Biochemist: The starting design is an 83-residue minibinder against a STAS/SEC14 domain-containing protein from Rufibacter.

Target: MPIQLPFVYYQSHAFTIQYDEARSLGMAIWRGKFSKSDLQEAFLILIHVIDKYRLTRWLADDRKMKSMSEEERNWVFENVVPALLSGPLRRMAILPSEDAKQVEDIDHLVERAGDLGDFALRNFGSEEEALEWLMQE

Starting binder: GKEVKLSPKQEQKVDQLTVKFLRKALKSGFSDKKVDRLAKELEKTIKENLDVEEGEDIDVDVSFKAGKNMLTVTVKVKIRKVR

Structure prediction before any mutation:
């Protein structure tokens, strides 16, 4: 059974955002192709949720997420990456997409970001390994 | 008066209204003037749409930080019993 957190913050046709304040954990689950508006909404809401609940851990379930356009990648790099690095989030676990182009998009964003400081980002092949790493002291 | 915690239903309503604000701000651009107007609208809408009991006062504060193409918002809602 796929992981579900106890509270759903927002759900649309393109993505779902869930959280568990007790574990200081948020999650985004993507469901395929998305518009630029879907992407921007998702990240605006995601940053709001992290900030509201002071979340330190995030599980990005990208398995069904499709690739981004160049414009979308640039927007994410310019606006989302700095917001994540300046906030309370310290660990992000990624369940990599089945779409190789999307995986390349993420790799490129991470490479462009360079030194992440205290923020750690890792890929995992299973939900269990991702959660185990996120919940480490 | 004594502060009362928001119920899960009240929290859900605040969350729904906050998401609507974020979506409007995205579509309108991120000028401080436009976002400030939307933030004031959010305060009013929360006050008008949050179900509080008789004898309760509600205080809503919406503050924001707008960047070039990004917005963060803090929504504080306090409910107090009137003495």
């Amino acid at each position: 059974m796929p992981i579900q957190l106890p509270f759903v913050y927002y759900q649309s046709h393109a993505f779902t955002i869930q959280y568990d304040e007790a574990r200081s954990l948020g999650m985004a689950i993507w469901r395929g192709k998305f518009s630029k508006s879907d992407l921007q909404e998702a990240f605006l809401i995601l940053i709001h949720v992290i900030d509201k609940y002071r979340l330190t851990r995030w599980l990005a379930d990208d398995r069904k997420m499709k690739s981004m356009s160049e414009e979308e990648r640039n927007w994410v790099f310019e606006n989302v990456v700095p917001a994540l690095l300046s906030g309370p989030l310290r660990r992000m676990a990624i369940l990599p997409s089945e779409d190789a182009k999307q995986v390349e998009d993420i790799d490129h964003l991470v490479e462009r970001a360079g030194d992440l400081g205290d923020f750690a980002l890792r890929n995992f092949g299973s939900e269990e390994e991702a959660l185990e790493w996120l919940m480490q002291e | 008066g004594k502060e009362v915690k928001l119920s899960p239903k009240q929290e859900q309503k605040v969350d729904q209204l906050t998401v609507k604000f974020l979506r409007k701000a995205l579509k309108s651009g991120f000028s401080d003037k436009k976002v400030d107007r939307l933030a004031k609208e959010l305060e009013k809408t929360i006050k008008e749409n949050l179900d509080v009991e008789e004898g309760e006062d509600i205080d809503v504060d919406v503050s924001f930080k707008a960047g070039k193409n990004m917005l963060t918002v803090t929504v504080k809602v306090k409910i107090r019993k009137v003495r």

How does it sit?

Structural biologist: Every structure and outcome here is computed, not measured. The binder leans mainly on its first helix. Its E11 and D15 form salt bridges with target K52, and its R23 forms one with target E41. Binder D15 and V19 rest against target strand residues Y9 and Y10, while binder T18, L22 and L26 cover the target's helical Q40, E41, L44, I45 and H48.

From a binder loop, M70 nestles among target L44, I47, W75 and N79. Binder N69 and V73 make backbone hydrogen bonds to target W75 and H48, respectively.

Biochemist: Call the best design so far the parent. Is D15N with M70E predicted to strengthen or weaken binding?

Structural biologist: Predicted to weaken it greatly, with no reliable pose. D15N removes a charge that pairs with target K52, and M70E brings a charge to a largely hydrophobic patch. Either swap could be responsible.

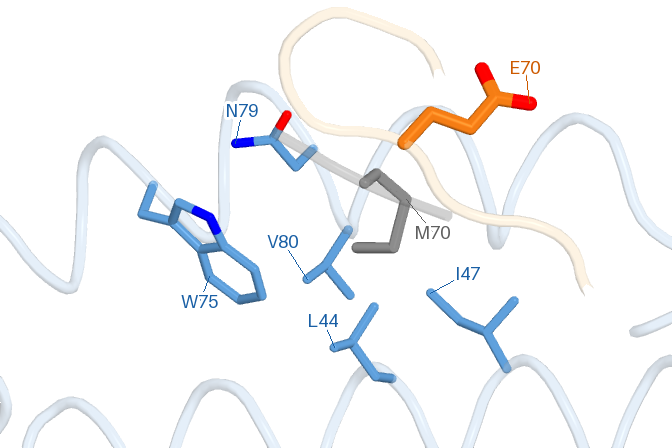
M70E overlaid on the parent's pose near target L44, I47, W75 and N79, with the old side chain gray, the new orange and target residues blue. In every panel, a dashed line is a polar contact in that particular model; the discussion ignores those that don't recur across predictions.

Biochemist: Does L22M gain or lose affinity?

Structural biologist: It loses predicted affinity. Methionine keeps leucine's contacts with target I45 and H48 and adds L44, while binder R23 gains a hydrogen bond to target Y10. These contacts don't explain the loss.

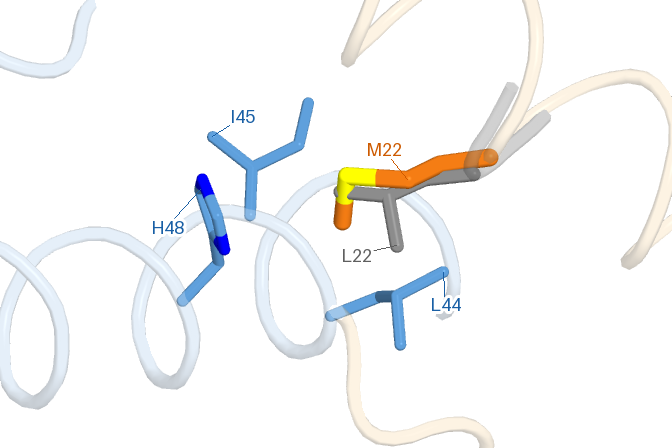
L22M beside target L44, I45 and H48.

Biochemist: What happens if L22M comes with R83K?

Structural biologist: Modelled binding decreases. Binder R83, at the chain's end, has no stable target contact, and the variant's placement is too uncertain to show what methionine touches.

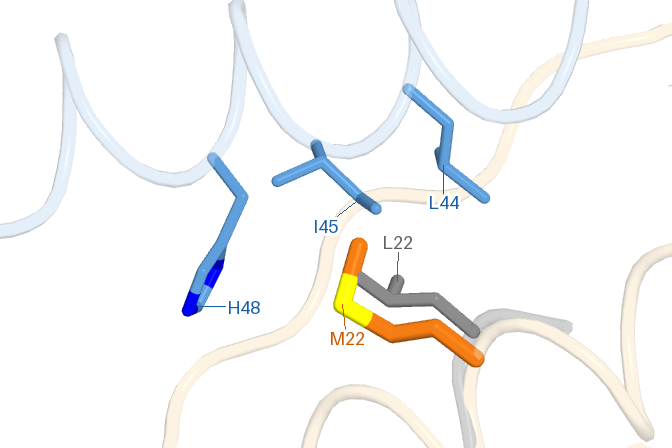
L22M with target L44, I45 and H48.

Biochemist: What's the likely effect of E11L?

Structural biologist: A large predicted loss, with no dependable pose. Leucine cannot replace glutamate's salt bridge to target K52, which suggests that this pairing matters.

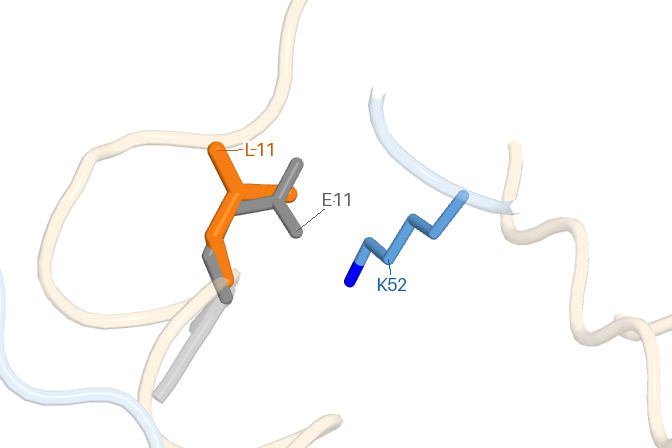
E11L overlaid on the parent's pose near target K52.

Biochemist: Is D36L an upgrade?

Structural biologist: Yes, a predicted upgrade, and it becomes the parent. Neither side chain at this site in the binder's second helix makes lasting target contact. Leucine favors helices more than aspartate does, so it may steady the fold.

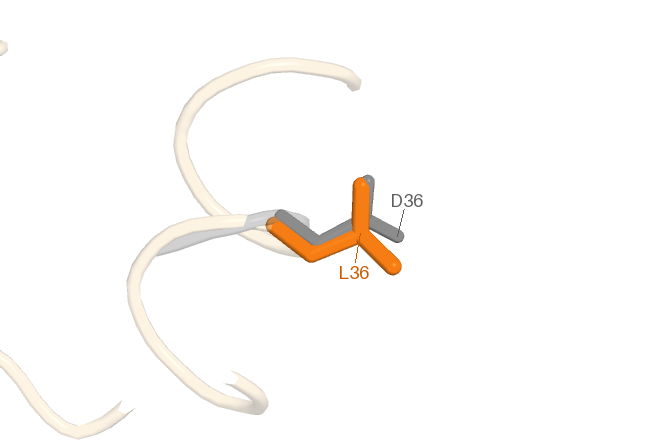
D36L, with no target residue close enough to draw.

Biochemist: Does L26F strengthen or weaken binding?

Structural biologist: It is predicted to weaken it sharply. Leucine fits against target Q40, E41 and L44, whereas phenylalanine loses E41. The ring may be too bulky here.

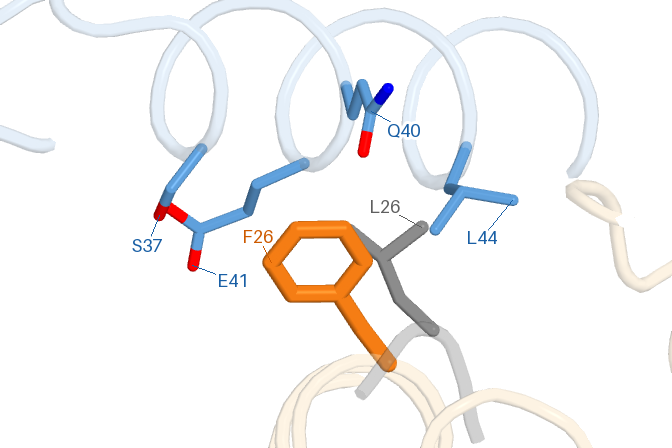
L26F beside target S37, Q40, E41 and L44.

Biochemist: Does V35I with N69D gain or lose affinity?

Structural biologist: It gains predicted affinity, and both swaps join D36L in the parent. Before this round, binder N69 only grazes target W75 and N79; aspartate lies against W75 and restores the backbone hydrogen bond. Binder position 35 stays off the interface. That hints at N69D, but neither swap is tested alone.

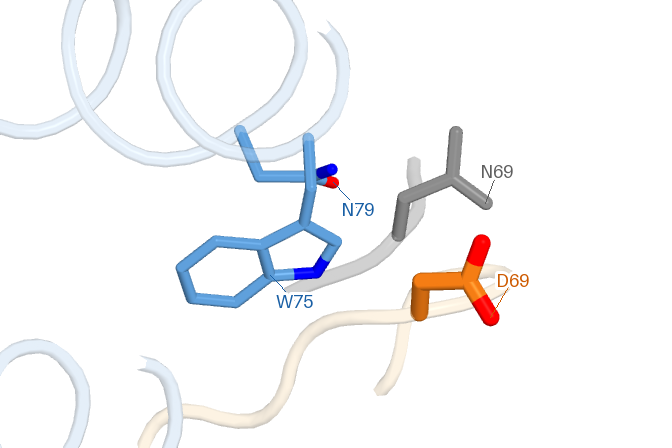
N69D beside target W75 and N79.

Biochemist: What happens with Q12K and F30V?

Structural biologist: Computed binding drops steeply, leaving no trustworthy pose. Binder Q12 has no regular target partner and loop residue F30 only brushes target L44, so the contacts explain little.

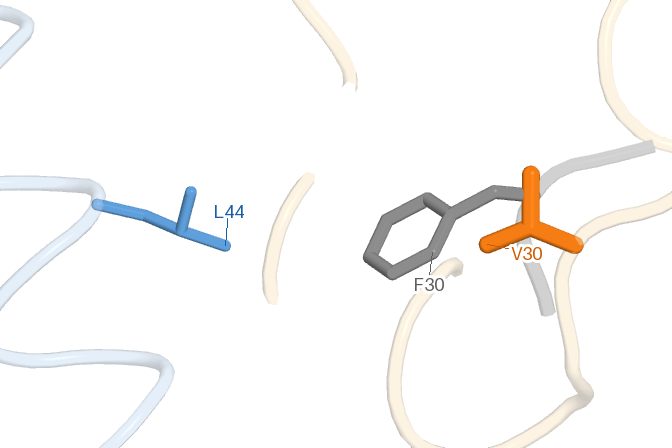
F30V near target L44.

Biochemist: What's the likely effect of Q12K with D32F?

Structural biologist: No real change is predicted, so the parent stays. Neither position engages the target before or after. Tolerance of Q12K here points toward F30V in the previous round, perhaps because that ring supports the binder's fold.

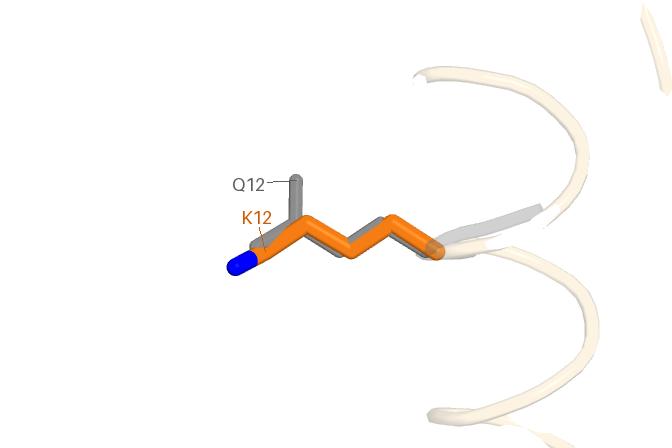
Q12K, with no target residue close enough to draw.

Biochemist: Is L22M with D32F an upgrade?

Structural biologist: More of a sidegrade in the predictions, and it isn't kept. Methionine retains target I45 and H48, and binder position 32 stays off the interface, while binder L26 loses touch with target L44.

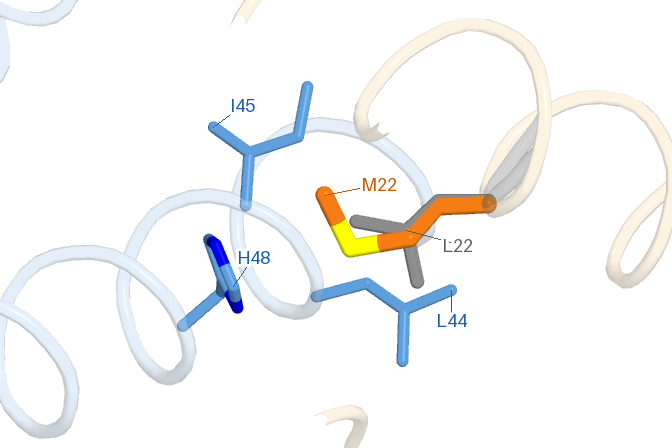
L22M near target L44, I45 and H48.

Biochemist: Should D15I strengthen or weaken binding?

Structural biologist: It is expected to weaken it greatly, and no clear pose emerges. Aspartate touches target Y9 and pairs with K52. Isoleucine is uncharged, so the missing salt bridge is a plausible cause.

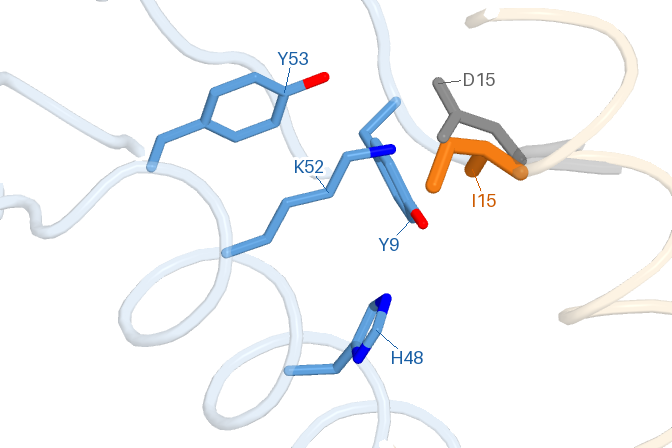
D15I overlaid on the parent's pose near target Y9, H48, K52 and Y53.

Biochemist: Does L71N gain or lose affinity?

Structural biologist: It loses a great deal of predicted affinity and cannot be placed reliably. This leucine, on the binder's second strand, only skims target L44. A polar replacement may disturb the packing that supports neighboring binder M70.

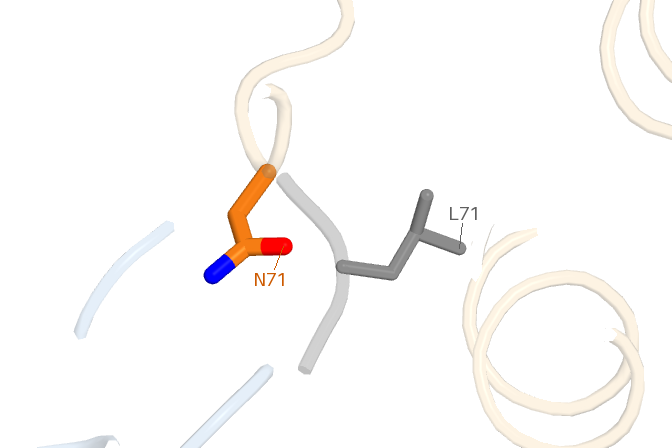
L71N, with no target residue close enough to draw.

Biochemist: What happens when L26F accompanies D32F?

Structural biologist: Modelled binding falls sharply. Binder position 26 keeps target Q40 but loses E41 and L44, and binder L22 loses target I45. Position 32 still makes no steady contact. This resembles L26F alone.

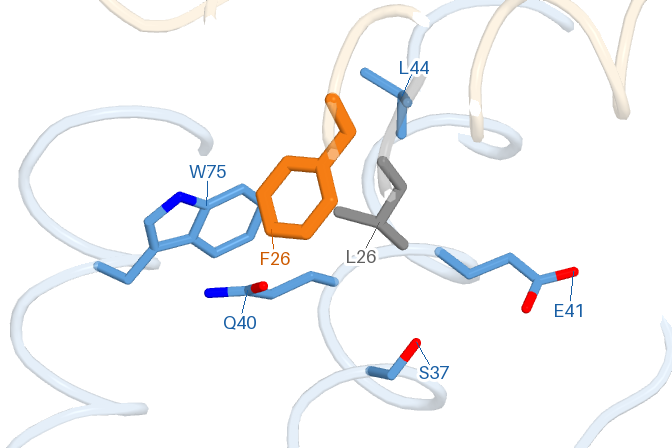
L26F with target S37, Q40, E41, L44 and W75.

Biochemist: What's the likely effect of E43L?

Structural biologist: Predicted binding stays about level, and the parent is unchanged. Neither residue at this second-helix site holds a target contact.

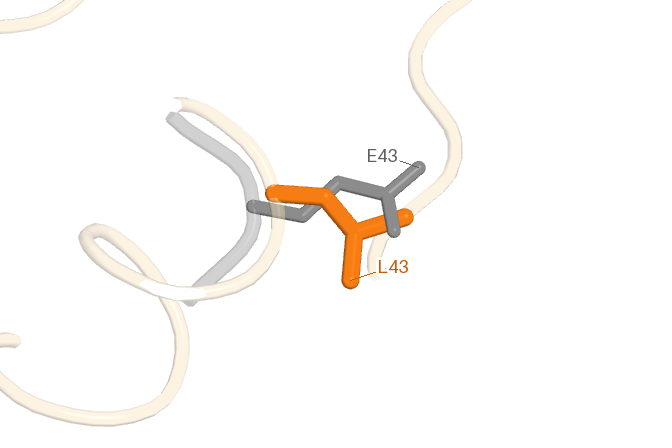
E43L, with no target residue close enough to draw.

Biochemist: Is E11D with L71K an upgrade?

Structural biologist: No, a large predicted downgrade. Aspartate preserves the bridge to target K52, while lysine gives up leucine's light touch on target L44. The nearby binder loop changes partners: K68 pairs with target E78, D69 sits near that same negative charge and loses its hydrogen bond to target W75, and M70 loses target I47. This suggests L71K is the problem, without isolating it.

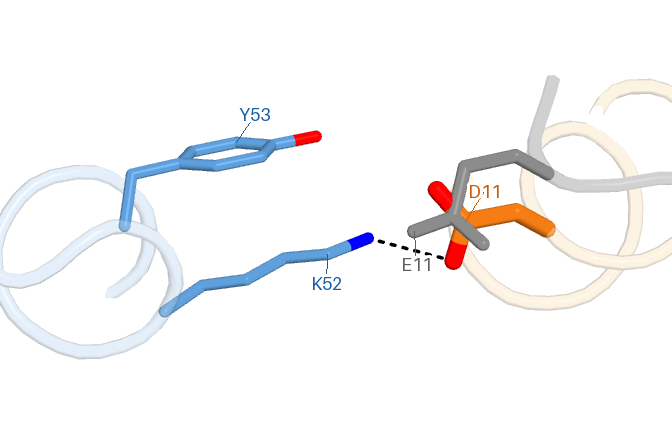
E11D beside target K52 and Y53.

Biochemist: Does N49E with M70K strengthen or weaken binding?

Structural biologist: The prediction is much weaker binding. Lysine loses methionine's hold on target L44, I47 and N79, and binder D69 loses its hydrogen bond to target W75, although binder L71 picks up L44 and N79. Binder position 49 remains off the interface. Charge probably suits the methionine site poorly, though both swaps could contribute.

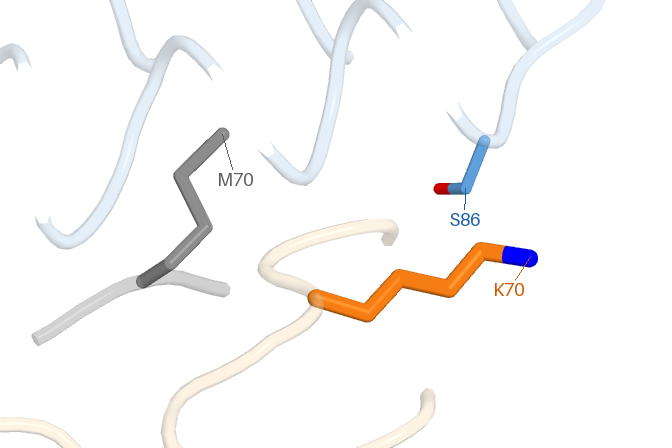
M70K near target S86, with the parent overlaid on the variant's pose.

Biochemist: Does E11K with R23S gain or lose affinity?

Structural biologist: It loses heavily in predicted affinity, with no convincing pose. E11K puts a like charge near target K52, and R23S removes the salt-bridge partner of target E41. Their effects can't be separated.

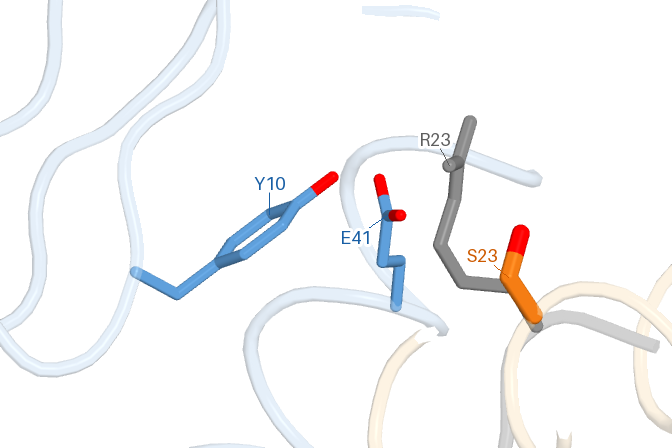
R23S overlaid on the parent's pose near target Y10 and E41.

Biochemist: What happens with D15F and L26F?

Structural biologist: Computed binding decreases greatly, and the placement is uncertain. D15F removes an acid facing target K52, while L26F repeats a swap already unfavorable alone beside target Q40, E41 and L44.

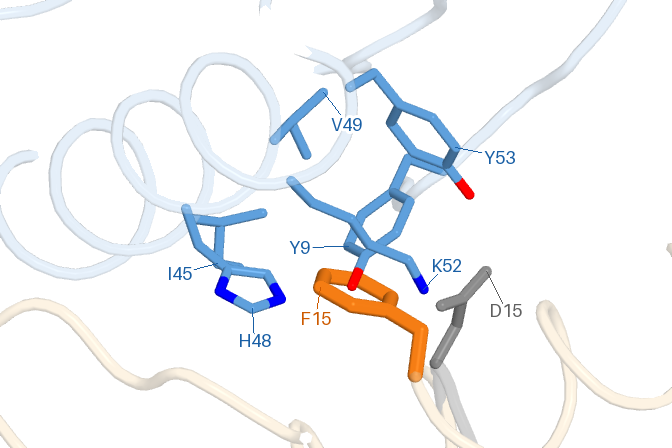
D15F overlaid on the parent's pose near target Y9, H48, K52 and Y53.

Biochemist: Which design comes out best?

Structural biologist: The one carrying V35I, D36L and N69D. Its predicted binding is far better than the start's, and its interface is modelled with confidence.

Its sequence: GKEVKLSPKQEQKVDQLTVKFLRKALKSGFSDKKILRLAKELEKTIKENLDVEEGEDIDVDVSFKAGKDMLTVTVKVKIRKVR

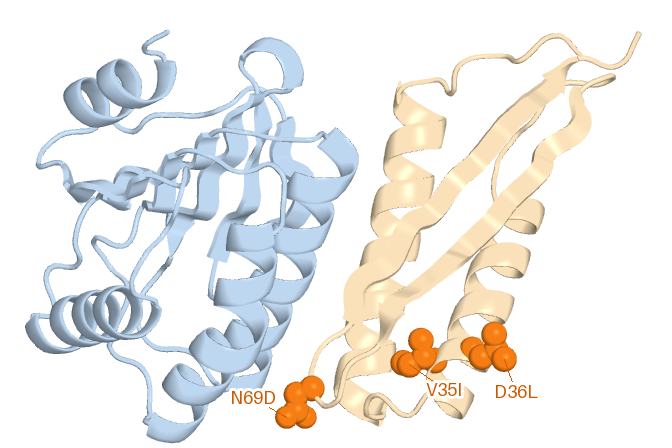
The whole final complex, with the target pale blue, the binder pale orange and side chains that differ from the start as orange spheres.

Biochemist: So what does this target want from a binder?

Structural biologist: The predictions favor a helix with charged anchors flanking a mostly hydrophobic middle. That means acids at binder positions 11 and 15 for target K52, and arginine at 23 for target E41, though that arginine is never changed alone. Binder T18, V19, L22 and L26 supply the packing, with leucine preferred to phenylalanine at 26 and methionine offering no advantage at 22.

They also favor methionine at binder position 70 against target L44 and I47, with backbone hydrogen bonds from binder D69 to target W75 and from binder V73 to target H48. Away from the interface, binder L36 helps, and I35 may. They argue against removing the salt bridges, putting charge at 70 or making 71 polar, and, less certainly, against shrinking binder F30.